# A nanobody interface with the bacterial protein DDG59_06610

The target was DDG59_06610, a small bacterial protein of the UPF0235 family. Its site comprised several beta strands, the adjoining loops and one face of a helix.

Target sequence: MTMRTERKFHDSSGGTAFVVRVVPKSARNEVAELMSDGTVRIHLTAPPVEGKANRQLIEFLADLFQVKASRVAILAGEKSKEKIISVEGLSPTAVEKILRDNIRDK

Starting nanobody: QVQLVESGGGLVQAGGSLRLSCAASGSISFSDANGWYRQAPGKQREVVATSSILDNPDYADSVKGRFTISRDNDKNTVDLQMNNLKPEDTADYYCRALKFTGLGMADVYWGQGTQVTVSS

Backbone model:
Amino acid sequence: MTMRTERKFHDSSGGTAFVVRVVPKSARNEVAELMSDGTVRIHLTAPPVEGKANRQLIEFLADLFQVKASRVAILAGEKSKEKIISVEGLSPTAVEKILRDNIRDK
Amino acid sequence: QVQLVESGGGLVQAGGSLRLSCAASGSISFSDANGWYRQAPGKQREVVATSSILDNPDYADSVKGRFTISRDNDKNTVDLQMNNLKPEDTADYYCRALKFTGLGMADVYWGQGTQVTVSS
């Protein structure tokens, strides 16, 4: 029995993806804003050094969505401040609600 | 109604080549973000190659220079050309695509997988 057989994804649902704009070297990790074009602005404390901000981003989002880090991936834009992120196991509606509920700062 | 179907897997000797193809049905566009992933027995799934509207294609270090991801919008496919294959490339290969619906959120779609076995 392979993991593929047990964990085969459905054609219509493998999770949710969304666009993130990362602002590094911030005072704290937070969801700062859901922008008018749907981009999620996220502040991270990590410096803008390749790899460090990406690891922190994944761990921050995994904690936010209460999923294992292996369920969060950067699908595109690994070297860019704008990234496409996926989270397995959550619907687009659930993802949006969690993001909006966690916007606490101006 | 939305399906991703991988093809092109099989058994190949080391040093050989294979071309995987992922065909989408329904309203999926590969232009936003797409990728190829693989999972070897007993290991975690890993990224192999990604392509998007945001960036040039990106590859796992282990496949750089050997694999090429490409898109054909007319056929609605995304392909992975795999050259100079090694036994370490043996895995189930999956494609992934997105369908953006509304503001910034997208459904993620996975294919069912195609097996690649590289013999020495």
């Amino acid at each position: 029995m392979t993991m593929r057989t047990e964990r085969k994804f459905h054609d219509s649902s493998g999770g949710t993806a969304f666009v993130v704009r990362v602002v590094p070297k911030s005072a704290r990790n937070e969801v700062a804003e859901l922008m008018s074009d749907g981009t999620v602005r996220i502040h991270l404390t990590a410096p803008p050094v390749e790899g460090k901000a990406n690891r922190q981003l994944i761990e921050f989002l995994a904690d936010l969505f209460q999923v294992k880090a292996s369920r969060v991936a950067i699908l595109a834009g690994e070297k860019s401040k704008e990234k496409i992120i996926s989270v397995e196991g959550l619907s687009p509606t659930a993802v949006e609600k969690i993001l909006r509920d966690n916007i606490r700062d101006k | 109604q939305v399906q991703l179907v991988e093809s092109g897997g099989g058994l190949v000797q080391a040093g050989g080549s294979l071309r995987l193809s992922c065909a989408a049905s329904g309203s999926i566009s590969f232009s936003d973000a797409n990728g190829w992933y693989r999972q070897a027995p007993g290991k975690q799934r890993e990224v192999v190659a990604t392509s998007s509207i945001l960036d040039n294609p990106d590859y796992a270090d282990s496949v750089k220079g050997r694999f090429t991801i490409s898109r054909d919008n007319d056929k609605n496919t995304v392909d992975l050309q795999m050259n100079n294959l090694k036994p370490e490339d043996t895995a189930d290969y999956y494609c992934r695509a997105l369908k953006f619906t509304g503001l910034g959120m997208a459904d993620v779609y996975w294919g069912q997988g195609t097996q690649v076995t590289v013999s020495s």

Nothing was measured in a laboratory: the structures were modelled, and each effect was judged from a computed assessment of the interface. Residues are numbered sequentially along each chain, not by an antibody scheme. Every swap was in the nanobody, and the residues it contacted belong to the target. Each mutant was compared with the parent sequence, meaning the best design up to that point.

## CDR3 and the target's strands

The first mutant was Asp58Gly + Leu98Phe. Asp58, in CDR2, lay near the like-charged Glu78, while Leu98, in CDR3, packed against Ala17 and Leu75. The predicted consequence was weakened binding. No reliable pose emerged, so neither swap could be singled out.

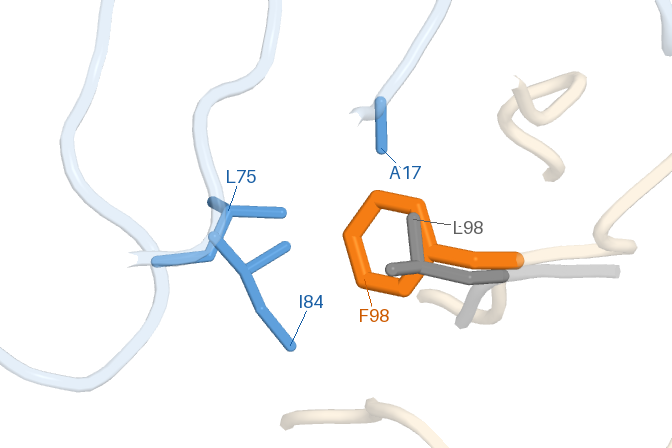
Leu98Phe near target Ala17, Leu75 and Ile84, with the old side chain gray, the new one orange and target residues blue. These views use one predicted model apiece and draw its polar contacts as dashes; the description keeps to bonds found in a majority of the models.

Leu98Ala + Val108Ile changed the same leucine along with a valine that lay against Gly14 through Ala17 and formed backbone hydrogen bonds with Gly14 and Gly15. Modelled binding afterwards was reduced. The complex could not be placed with confidence; lost packing at 98 or crowding at 108 might have been responsible.

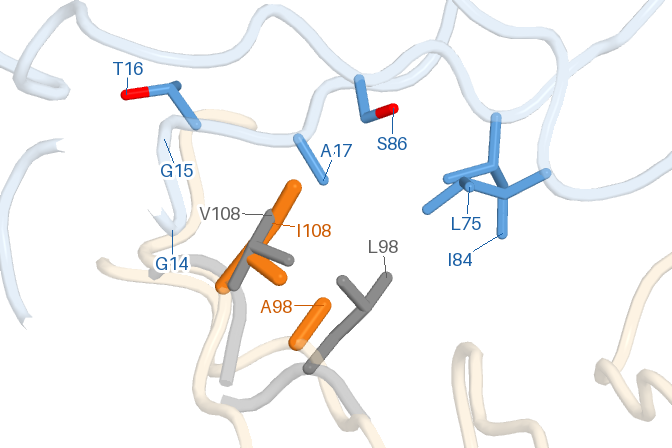
Leu98Ala + Val108Ile beside target Gly14 through Ala17, Leu75, Ile84 and Ser86.

Next came Asp107Arg, at a CDR3 residue that only grazed Gly15 and Pro92. It was predicted to help binding. Arginine packed against Pro92, probably because its long side chain offered more reach and nonpolar surface. This mutant became the parent sequence.

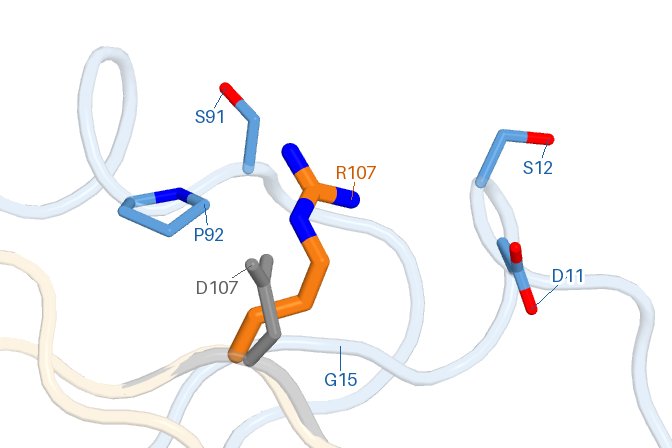
Asp107Arg with target Asp11, Ser12, Gly15, Ser91 and Pro92.

## CDR2 and the pairing with target Ala17

In Leu54Ile + Ala106Tyr, the CDR2 leucine had touched Ala76, Gly77, Lys83 and Ile84, and the CDR3 alanine had packed on Ala17 and hydrogen-bonded to it through the backbone. The computed consequence was strengthened binding. The pose shifted, Ile54 retained only Ile84, and Tyr106 kept both interactions with Ala17. These contacts did not explain the gain or assign it to either swap. Both were carried forward.

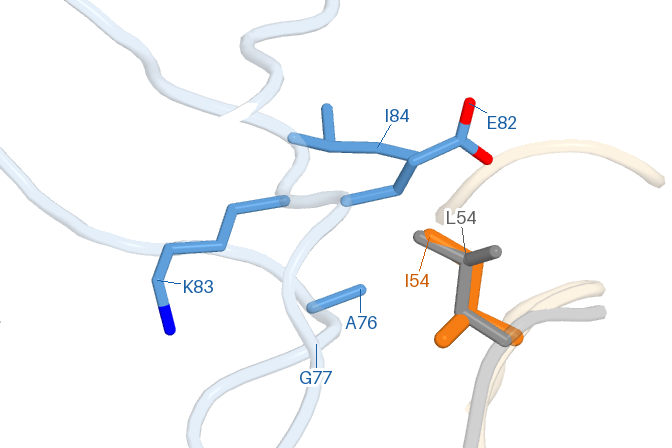
Leu54Ile beside target Ala76, Gly77, Glu82, Lys83 and Ile84.

Tyr106Asn then replaced the new tyrosine against Ala17. Predicted binding fell sharply, and no dependable pose remained. Asparagine has the same backbone groups, so its small, polar side chain was presumably a poor fit here.

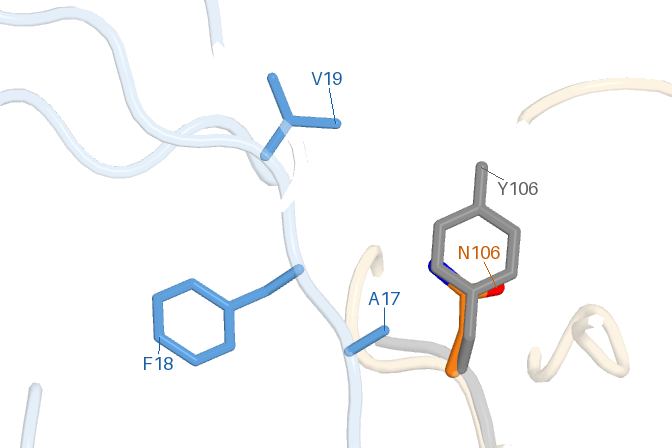
Tyr106Asn near target Ala17, Phe18 and Val19.

Ser52Thr + Asp55Lys altered two CDR2 residues: the serine brushed Ala76, and the aspartate hydrogen-bonded to the backbone of Gly77. The pair was predicted to hurt binding. In a shifted pose, Thr52 had no stable contact and Lys55 merely skimmed Ser80. Nanobody Ile54 left Ile84 and Leu98 reached it, while framework Tyr37 bonded to the Leu75 backbone. Losing the Gly77 bond may have contributed.

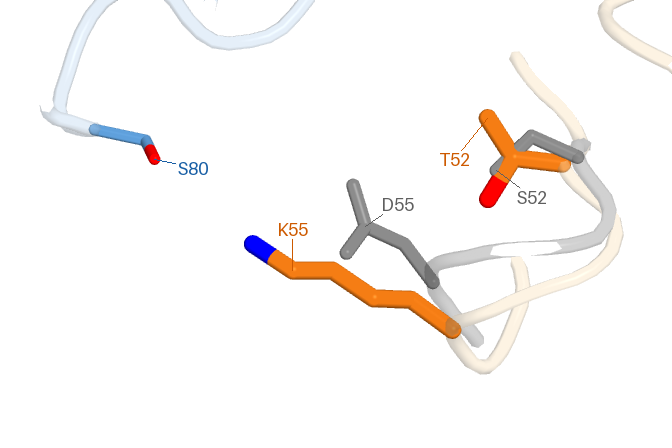
Ser52Thr + Asp55Lys with target Ser80, the old binder superimposed on the new pose.

Leu103Asp + Tyr106Phe changed a CDR3 leucine resting on Glu96 in the target's helix, and the tyrosine against Ala17. The modelled consequence was greatly weakened binding. Phe106 kept the Ala17 interactions and nanobody Leu98 picked up Leu75, but Asp103 placed a negative charge beside Glu96. Repulsion was a likely cause, although loss of the tyrosine hydroxyl could also have mattered.

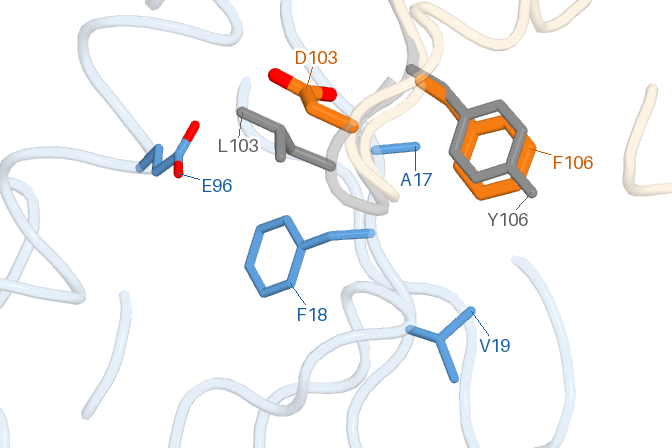
Leu103Asp + Tyr106Phe with target Ala17, Phe18, Val19 and Glu96.

## Side chains along CDR3 and CDR2

Arg107Tyr replaced an arginine that, in the current parent sequence, packed on Pro92 and formed a salt bridge with Asp11. Computed binding was about the same. Tyrosine gave up the bridge but still covered Pro92, suggesting that packing mattered more than positive charge. Arginine was retained.

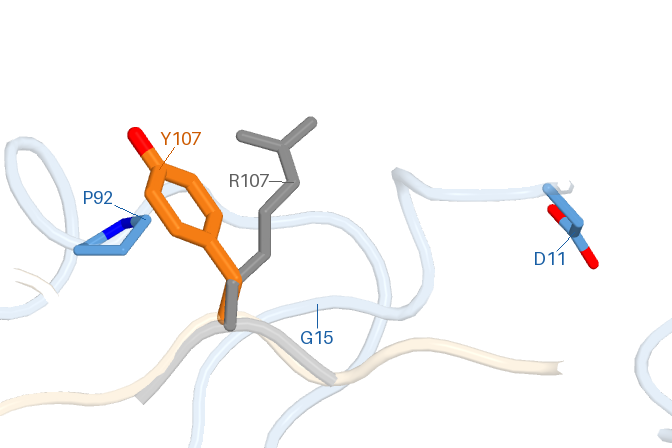
Arg107Tyr with target Asp11, Gly15 and Pro92.

Val108Lys changed the valine lying along Gly14, Gly15 and Thr16, its backbone bonded to Gly15. This swap was predicted to hurt binding severely, and the model found no convincing pose. A long, charged side chain probably could not settle where compact valine had fitted.

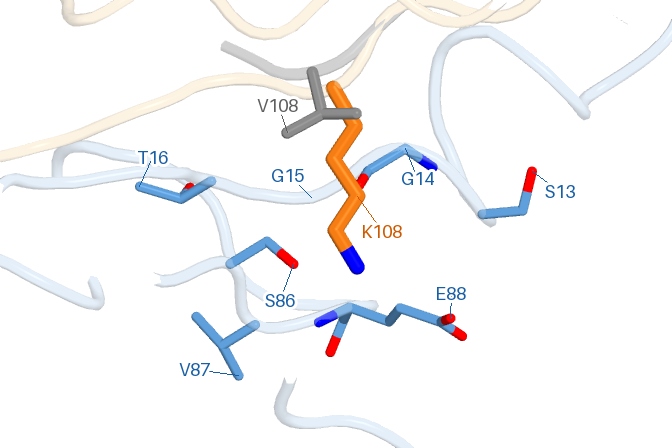
Val108Lys superimposed on the earlier pose, near target Ser13 through Thr16 and Ser86 through Glu88.

Ser52Phe put an aromatic ring where serine had lightly touched Ala76. The predicted consequence was much weaker binding. Phe52 packed on Val19, Glu82 and Ile84, but the pose moved, and nanobody Ile54 and Asp55 lost Ile84 and Gly77, respectively. Nanobody Tyr37 and Leu98 made the same new contacts as in the Thr52 mutant, and its Lys64 approached the like-charged Lys79. Extra bulk at 52 seemed to displace CDR2.

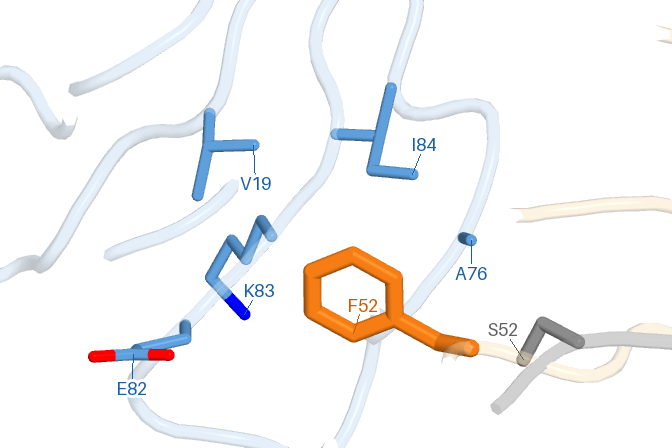
Ser52Phe with target Val19, Ala76, Glu82, Lys83 and Ile84.

Tyr106Trp enlarged the ring at Ala17. Modelled binding afterwards was greatly reduced. Tryptophan kept the backbone bond and extended its packing to Phe18 and Val19. The pose shifted, bringing nanobody Ala33 onto Ile84 and framework Arg45 and Tyr94 onto Phe9. The added contacts did not explain the loss, though the larger ring may have forced a poorer orientation.

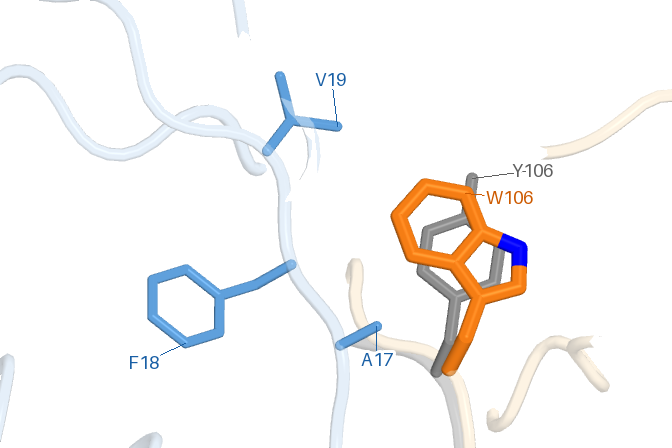
Tyr106Trp with target Ala17, Phe18 and Val19.

Leu98Pro replaced the leucine that now packed only on Ala17. It was predicted to hurt binding badly, and no trustworthy pose was obtained. Proline both shortens the side chain and constrains the backbone, and either effect could have disturbed CDR3.

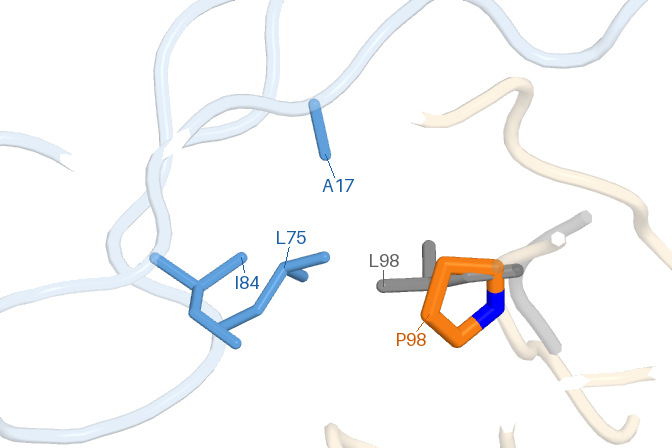
Leu98Pro near target Ala17, Leu75 and Ile84.

Leu98Phe, this time alone, altered the same Ala17 contact. The computed consequence was greatly weakened binding, again without a settled pose. Together with the alanine and proline mutants, this suggested that the position needed leucine's shape as well as its nonpolar character.

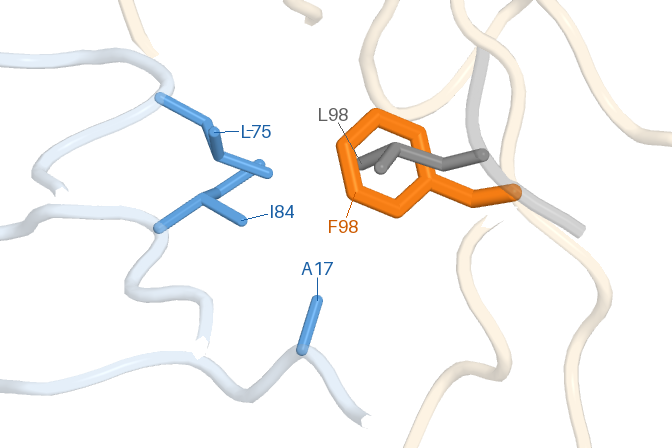
Leu98Phe as a single swap near target Ala17, Leu75 and Ile84.

Tyr109Phe removed the hydroxyl from a CDR3 residue with no lasting target contact. Predicted binding was essentially unchanged. Phe109 touched Ser12 and nanobody Val108 regained its backbone bond with Gly14, but these additions apparently counted for little. Tyrosine stayed.

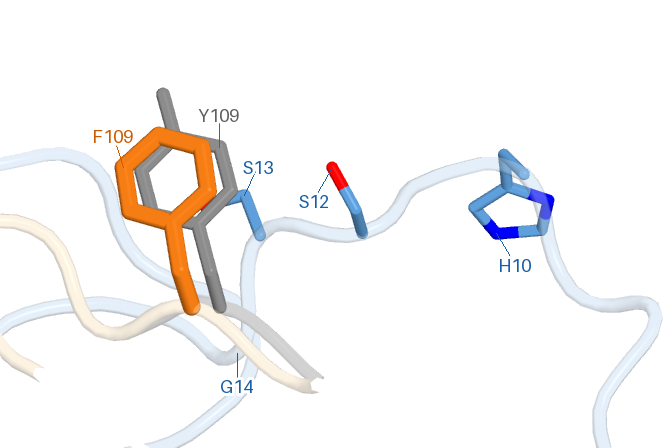
Tyr109Phe with target His10, Ser12, Ser13 and Gly14.

## CDR1, the target's helix and its Gly77 loop

Asp32Leu changed a CDR1 aspartate that made only glancing contact with Ile84. It was predicted to help binding greatly. Leucine packed on Val19 and Ile84, and neighbouring nanobody Ala33 also met Ile84. Replacing a charge with a hydrocarbon side chain probably suited this nonpolar patch. The mutant became the parent sequence.

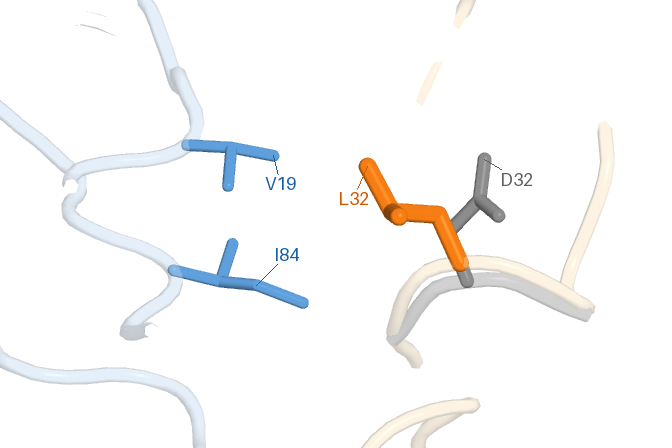
Asp32Leu with target Val19 and Ile84.

Met105Gln replaced a CDR3 methionine nestled between strand residues Thr16 and Phe18 and helix residues Pro92, Val95 and Glu96. The modelled consequence was much weaker binding, with no reliable pose. Glutamine is similar in length, so its polar amide was the likely mismatch in this largely hydrophobic pocket.

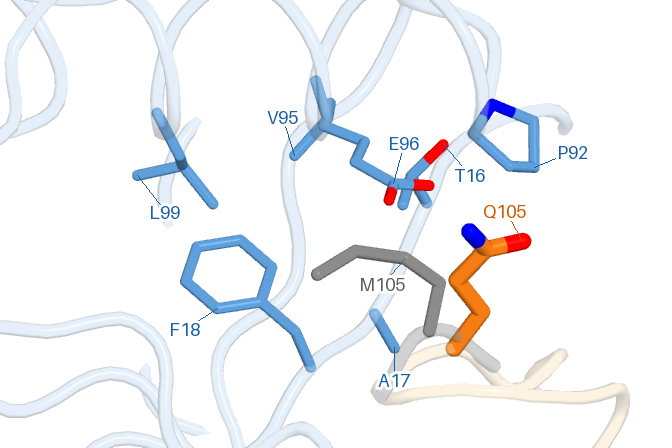
Met105Gln near target Thr16 through Phe18, Pro92, Val95, Glu96 and Leu99.

Asp55Tyr replaced the aspartate bonded to the Gly77 backbone. Computed binding dropped steeply. Tyrosine packed on Ala76, Gly77 and Ser80 and bonded to the Glu82 backbone, but the pose moved and nanobody Ile54 lost Lys83 and Ile84. As the lysine mutant had suggested, the short aspartate probably helped hold CDR2 in place.

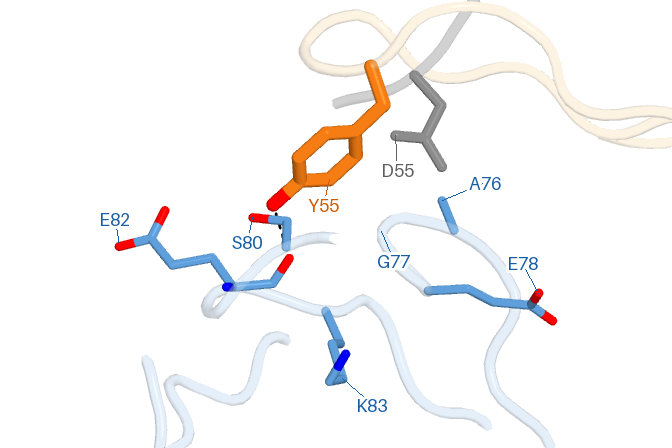
Asp55Tyr with target Ala76 through Glu78, Ser80, Glu82 and Lys83.

## The whole interface

The best design carried Asp32Leu + Leu54Ile + Ala106Tyr + Asp107Arg. Its interface was confidently modelled, and its predicted binding was far better than that of the starting nanobody.

Final nanobody: QVQLVESGGGLVQAGGSLRLSCAASGSISFSLANGWYRQAPGKQREVVATSSIIDNPDYADSVKGRFTISRDNDKNTVDLQMNNLKPEDTADYYCRALKFTGLGMYRVYWGQGTQVTVSS

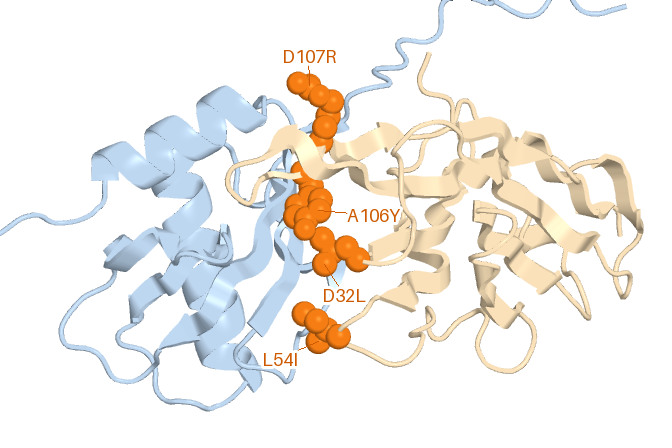
The final complex, with the target pale blue, the nanobody pale orange and the changed side chains as orange spheres.

The predictions favored a CDR3 whose backbone paired with target Gly14, Gly15 and Ala17, with compact valine at nanobody position 108, tyrosine at 106 and leucine at 98. They favored nonpolar side chains on two further surfaces: nanobody Met105 between strand and helix, and Leu32, alongside Ile54, on the target's Val19 and Ile84 patch. Position 107 accepted either arginine or tyrosine against target Pro92. In CDR2, the preference was for small Ser52 and for Asp55 bonded to target Gly77.

The predictions disfavored polar replacements at nanobody positions 105, 106 and 108, large rings at 52, 55 and 98, proline at 98, tryptophan at 106 and, less certainly, a negative charge beside target Glu96. Added contacts did not compensate when they came at the expense of those already holding the loops in place.